Tuning a minibinder for an OmpA-like domain

The surface this binder covers is rich in arginine: one face of a helix and a nearby loop, with a little hydrophobic ground among the charges. It belongs to an OmpA-like domain-containing protein from a Deltaproteobacteria bacterium.

Target sequence: MRATVSIVTVLASLSMSACSMTTAILHEDSPVQVAAARPAGPEPEPPSRVTMEAERIRVDEKIHFETASADISSDSDSLLREIAQVMNDNAHVRKVRIEGHTDNQGAARYNLDLSRRRARAVVARLVENGVAAERLEAAGYGLRRPVETNDTDAGRAANRRVEFNITEQDEAAADEQTSGGAQ

Starting binder, 66 residues: MTELEKLKQKLDKAVDYFILEFDKKGDEEAIDRLMDDYKALVEKGDKFTEKDYDKFVDKYEKRLNQ

Predicted complex (target, then binder):
């Protein structure tokens, strides 16, 4: 702590302002804010919170549900619209399984049912947002598929998640779309 | 605790057990059917009987041993 206070004194030396200019943002060389200065040609696209990958849709933000419920919080409405848009922009993806997952609190049967209902709610919302129902399936795994320890709050929070796994896609169309973005 | 409440508790424990055992075998269809059957038994409420429980357990023990 006292050494940390000395590090806080670093503030003085840090004239963070003195640093900030260079990398606009980061130094080590790779400048995030210098990112605006990428080649004079087209600007790079900003990072997206929803990205189609080869075997899944990567979603960098959680879908929020009301406590102990399958009701989707309105805070997640825009995210679900983006997921729908990414699916509709990628017609070669024929089937996506929406997987619900929980932490380990509560009975296996309770968590299994909750995760299934949540996955179905997400499917219903994606259909409302224009995804053809035949491109979606819902599954719930309850507490059976942890991705982090259930022994910490952070680990339990990581396990409470919805995944979007591609289970069927056109190989020829996928190959064309992945050919270096030629299209 | 009434005898019915004890029987419902036994059902709950059996379902939790079968979920985990079928998960080890990768038998997702069994888990789906198990949950449908469980919900049907819960819907019986006060009509749920020991015979219902025994039949349920027998069905899924046999499947687990296949």
């Amino acid at each position: 702590m006292r050494a940390t206070v000395s590090i806080v004194t670093v503030l003085a030396s840090l004239s963070m302002s003195a640093c900030s200019m260079t990398t606009a943002i980061l130094h080590e060389d790779s400048p995030v804010q210098v990112a605006a200065a990428r080649p004079a040609g087209p600007e790079p696209e900003p990072p997206s919170r929803v990205t189609m990958e080869a075997e899944r849709i990567r979603v960098d933000e959680k879908i929020h549900f009301e406590t102990a419920s399958a009701d989707i919080s309105s805070d997640s409405d825009s995210l679900l619209r983006e997921i729908a848009q990414v699916m509709n922009d990628n017609a070669h993806v024929r089937k996506v399984r929406i997987e619900g997952h929980t932490d380990n609190q509560g009975a296996a049967r309770y968590n299994l049912d909750l995760s299934r209902r949540r996955a179905r709610a997400v499917v219903a919302r994606l259909v409302e947002n224009g995804v053809a129902a035949e491109r979606l399936e819902a599954a719930g795994y309850g507490l059976r598929r942890p991705v982090e320890t259930n022994d910490t709050d952070a680990g339990r929070a990581a396990n409470r998640r919805v995944e979007f796994n591609i289970t069927e896609q056109d190989e020829a169309a996928a190959d064309e779309q992945t050919s270096g973005g030629a299209q | 605790m009434t005898e019915l409440e004890k029987l419902k508790q036994k059902l709950d424990k059996a379902v939790d057990y079968f979920i985990l055992e079928f998960d080890k075998k990768g038998d997702e269809e069994a888990i789906d059917r198990l949950m449908d059957d469980y919900k049907a038994l819960v819907e019986k409420g006060d009509k749920f009987t020991e015979k219902d429980y025994d039949k349920f357990v027998d069905k899924y023990e046999k499947r687990l041993n296949q």

The target's helix carries Ala108, Arg109, Leu112, Asp113 and Arg116, and its loop carries Arg144 and Arg145. The binder meets them with two helices, and every substitution is in the binder. All structures and changes in binding described here are computed from predicted interfaces, not measured.

1. Q: On the binder's second helix, Asp32 forms a salt bridge with target Arg116, and Met35 rests on target Arg109 and Leu112. Where does D32E + M35Q stand relative to the starting design?
A: Far behind in predicted binding, so the start remains the running best. The variant has no reliable placement on the target. Polar glutamine may be a poor replacement for methionine against Leu112.

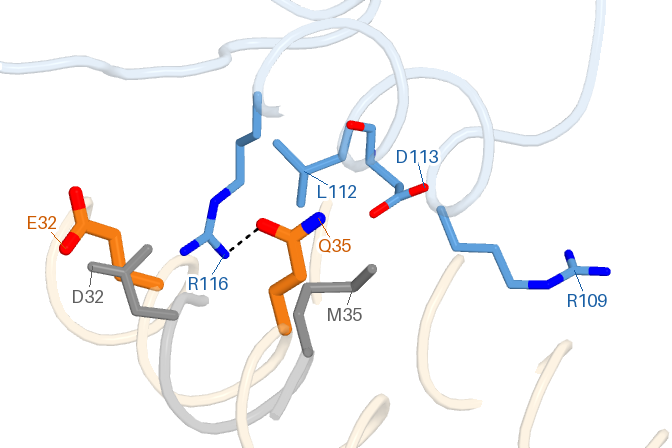
D32E + M35Q near target Arg109, Leu112, Asp113 and Arg116, with old side chains gray, new ones orange and target residues blue. Dashes in these pictures mark polar contacts in a single prediction; the text goes by what most predictions agree on, which may be fewer bonds.

2. Q: Asp12, on the binder's first helix, pairs with target Arg109. Binder Lys39 pairs with target Asp113 but lies near the positive target Arg120. Would D12Y + K39L be a gain or a loss?
A: A predicted gain, and both substitutions carry forward. Tyr12 lies against Arg109 and Leu39 against Asp113. Binder Met35 now reaches Asp113 too, and binder Asp36 bridges to target Arg116, while binder Asp16 loses touch with target Ala108. Relief of the repulsion near Arg120 may help offset the lost salt bridges.

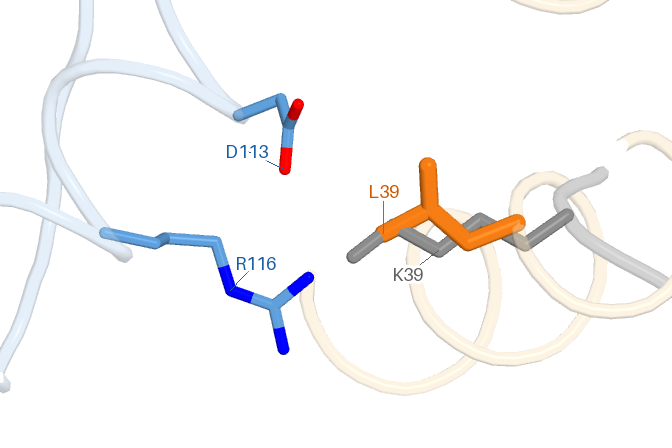
K39L with target Asp113 and Arg116.

3. Q: Binder Asp32 pairs with target Arg116, while Met35 touches target Arg109, Leu112 and Asp113. Weaker or stronger: the binder with D32Y + M35R?
A: Much weaker, as modelled, with no trustworthy bound structure. Removing an acid and adding a positive charge probably suits this arginine-rich helix badly.

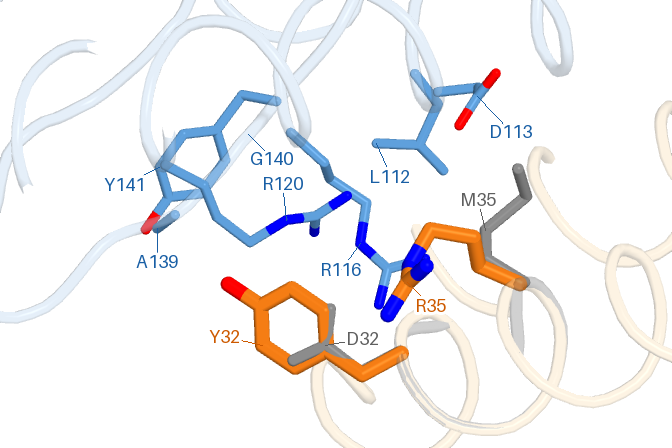
D32Y + M35R overlaid on the earlier pose, with target Leu112, Asp113, Arg116 and Arg120.

4. Q: Binder Asp16 holds target Arg109 by a salt bridge and a hydrogen bond to its backbone, and Met35 lies against the same helix. Where does D16N + M35Y stand against the running best?
A: Far behind, by prediction, and its position on the target is uncertain. Asparagine gives up the charge, and tyrosine may be too bulky for methionine's place.

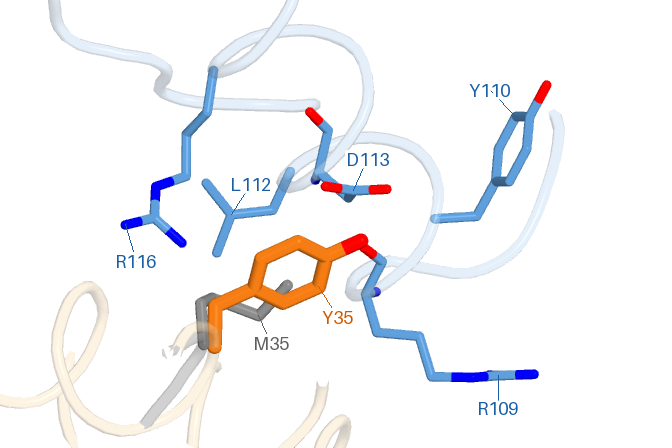
M35Y overlaid on the earlier pose, with target Arg109, Leu112, Asp113 and Arg116.

5. Q: Binder Asp23 bridges to target Arg144 and Arg145, and binder Tyr38 leans on target Arg109. Is D23G + Y38E a gain or a loss?
A: A large computed loss, leaving no dependable contacts to inspect. Glycine removes an acid facing the loop and may loosen the binder's helix, while glutamate lacks tyrosine's broad packing surface.

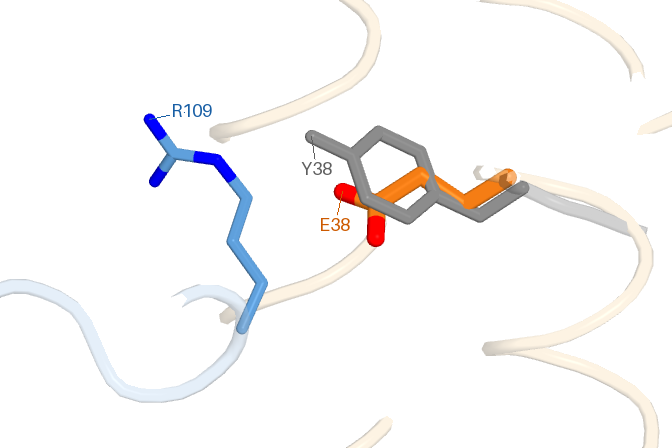
Y38E overlaid on the earlier pose, with target Arg109.

6. Q: Binder Asp32 pairs with target Arg116, and Leu39 touches target Asp113. Weaker or stronger with D32R + L39W?
A: Predicted to be far weaker, with no clear way of docking. Arginine at position 32 would probably repel Arg116, and the large tryptophan may add crowding.

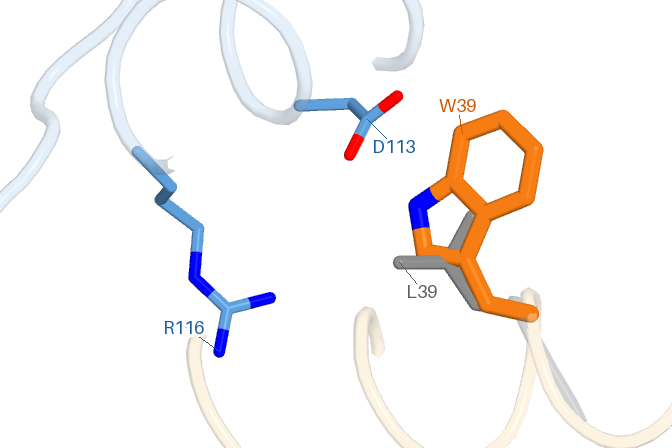
L39W overlaid on the earlier pose, with target Asp113 and Arg116.

7. Q: Binder Tyr12 rests on target Arg109, and Glu28 bridges to target Arg144 and Arg145. Where does Y12D + E28D stand relative to the running best?
A: Behind it in modelled binding. Asp12 regains its salt bridge to Arg109 and Asp28 keeps both loop partners, so the contacts do not explain the drop.

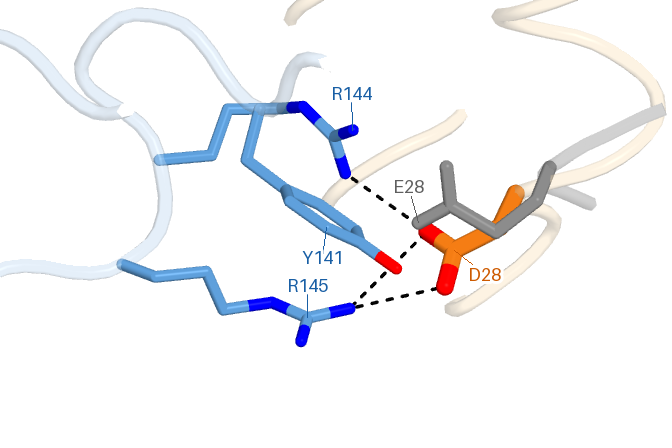
E28D with target Tyr141, Arg144 and Arg145.

8. Q: Binder Asp16 grips the side chain and backbone of target Arg109, which Tyr38 also touches. Would D16G + Y38L be a gain or a loss?
A: A large predicted loss, and the complex cannot be modelled reliably. Both substitutions alter partners of Arg109, so they plausibly dismantle the cradle around it.

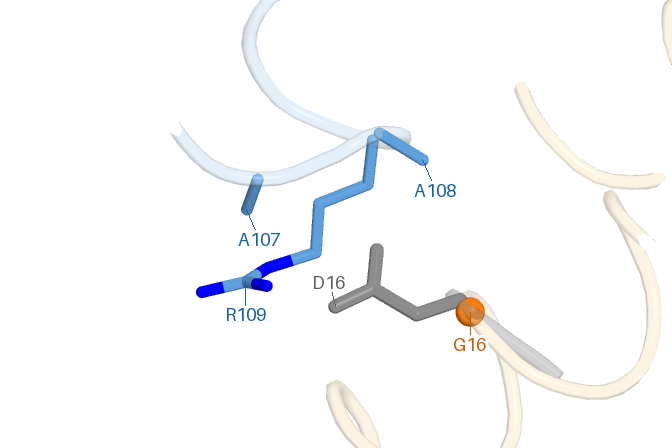
D16G overlaid on the earlier pose, with target Ala107, Ala108 and Arg109.

9. Q: Binder Tyr12 lies against target Arg109, and Asp32 pairs with target Arg116. Weaker or stronger: the binder with Y12N + D32E?
A: Stronger, by prediction, and it becomes the running best. Asn12 keeps the packing and adds a hydrogen bond to Arg109, while Glu32 preserves the salt bridge. Either the new bond or the longer acid could help. D32E also appears in round 1, which makes M35Q the likelier cause of that loss, although the backgrounds differ.

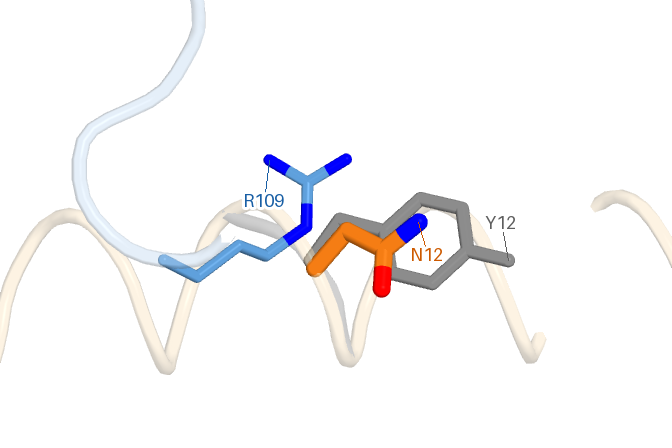
Y12N with target Arg109.

10. Q: Binder Ala14 makes no lasting contact with the target, while Glu28 pairs with target Arg144 and Arg145. Where does A14S + E28D stand against the running best?
A: Behind in predicted binding. Ser14 also stays clear of the target and Asp28 keeps both bridges, so the contacts offer no explanation. The shorter acid may reach less comfortably, or serine may weaken the helix.

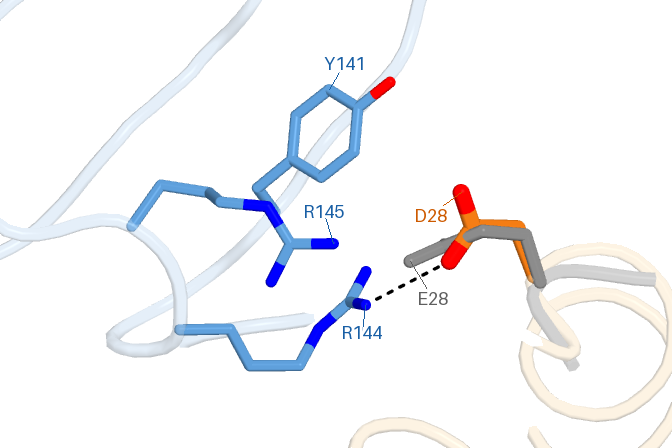
E28D beside target Tyr141, Arg144 and Arg145.

11. Q: Binder Asp16 anchors target Arg109, and Glu28 engages the target's loop arginines. Is D16W + E28W a gain or a loss?
A: A large modelled loss, with no convincing bound arrangement. Bulky neutral rings replace acids at both ends of the site, probably costing charge pairing as well as fit.

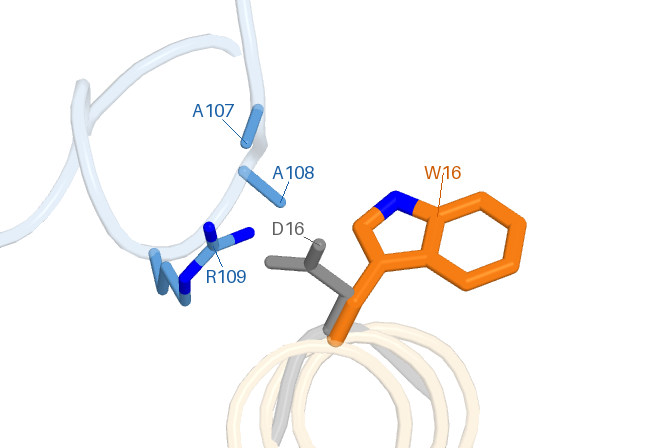
D16W overlaid on the earlier pose, with target Ala107, Ala108 and Arg109.

12. Q: Binder Asn12 hydrogen-bonds to target Arg109, and Glu28 bridges to target Arg144 and Arg145. Weaker or stronger with N12D + E28D?
A: Much weaker, as computed. Asp12 forms a salt bridge with Arg109 in place of the hydrogen bond, and Asp28 holds Arg144 but loses Arg145. Shorter reach may contribute, though rounds 7 and 10 show that Asp28 can contact both.

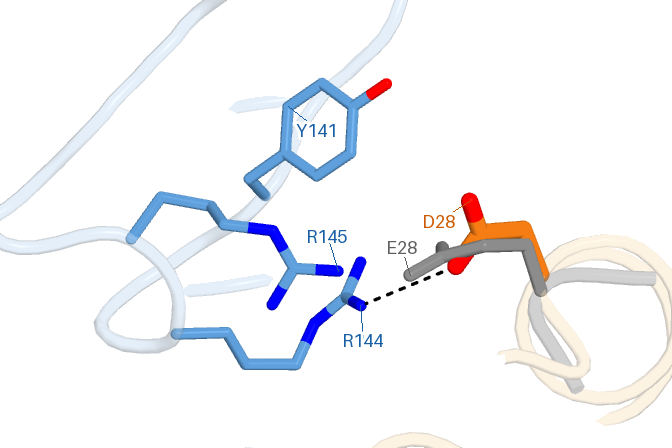
E28D near target Tyr141, Arg144 and Arg145.

13. Q: Binder Asp16 holds target Arg109, and Ile31 sits against target Arg144. Where does D16W + I31E stand relative to the running best?
A: Far behind, by prediction, with no reliable placement. Tryptophan cannot reproduce aspartate's charge pairing, and any attraction between Glu31 and Arg144 apparently fails to compensate.

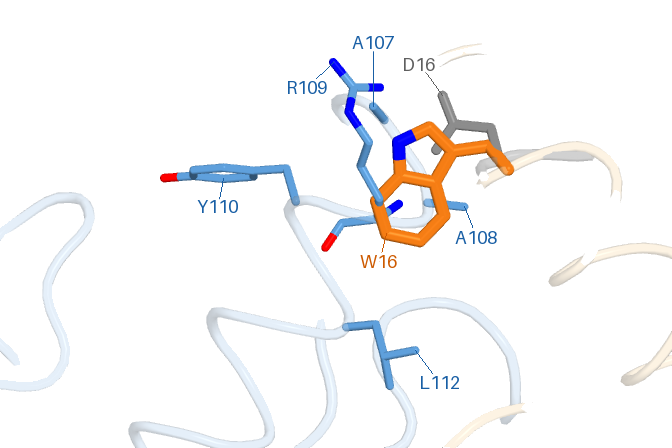
D16W overlaid on the earlier pose, with target Ala108, Arg109, Tyr110 and Leu112.

14. Q: Binder Glu28 pairs with target Arg144 and Arg145, and Leu39 touches target Asp113. Would E28Q + L39Y be a gain or a loss?
A: A large predicted loss, and the docking is uncertain. Glutamine has glutamate's length without its charge, which suggests the charge matters, though the tyrosine could also be responsible.

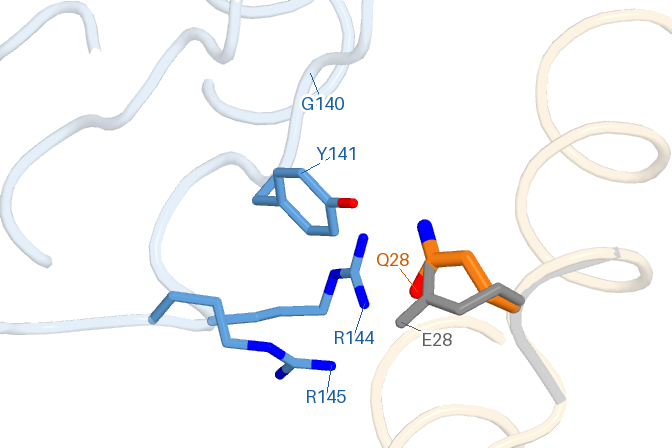
E28Q overlaid on the earlier pose, with target Gly140, Tyr141, Arg144 and Arg145.

15. Q: Binder Glu28 again starts out paired with the target's loop arginines, and Leu39 against target Asp113. Weaker or stronger with E28S + L39I?
A: Far weaker in the prediction, with no dependable view of the contacts. Serine is short and neutral, so lost salt bridges are a likely cause, but isoleucine's different branching may matter too.

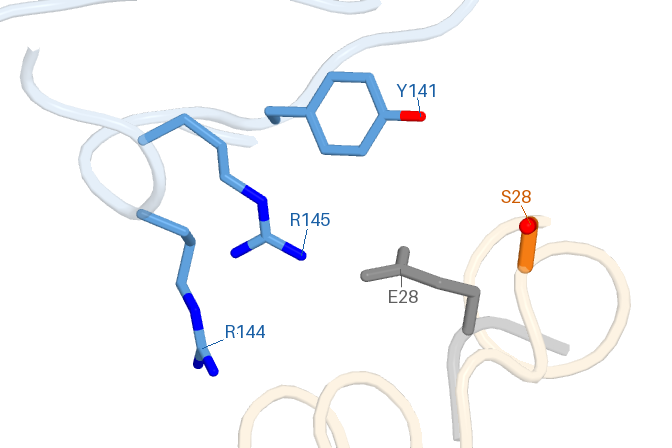
E28S with target Tyr141, Arg144 and Arg145.

The best design overall comes from round 9 and differs from the start by D12N + D32E + K39L. It is predicted to bind far better than the start, through a confidently modelled interface.

Final sequence: MTELEKLKQKLNKAVDYFILEFDKKGDEEAIERLMDDYLALVEKGDKFTEKDYDKFVDKYEKRLNQ

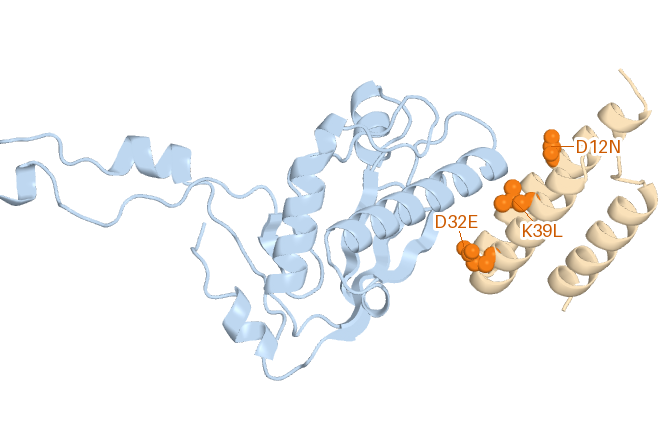
The final complex, with the target pale blue, the binder pale orange and the side chains that differ from the start as orange spheres.

What does this target want from a binder? The predictions favor acids facing its arginines, with nonpolar packing between them. Around target Arg109, that means binder Asp16 for charge pairing and a backbone hydrogen bond, Asn12 and Tyr38 for hydrogen bonds and packing, and Val15 and Ile19 for nonpolar contact. At target Arg144 and Arg145, they favor binder Asp23 and the long acid Glu28, with Ile31 against Arg144. Along the target helix, binder Glu32 and Asp36 pair with Arg116, flexible Met35 covers Leu112, and neutral Leu39 rests on Asp113.

The predictions argue against removing the acids at binder positions 16, 23, 28 and 32, shortening Glu28, putting polar or bulky residues at 35, replacing Tyr38, or placing aromatic rings at 39. Every round changes two residues at once, so these preferences are inferred from pairs, and are best supported at positions 16, 28 and 35, where the pattern repeats.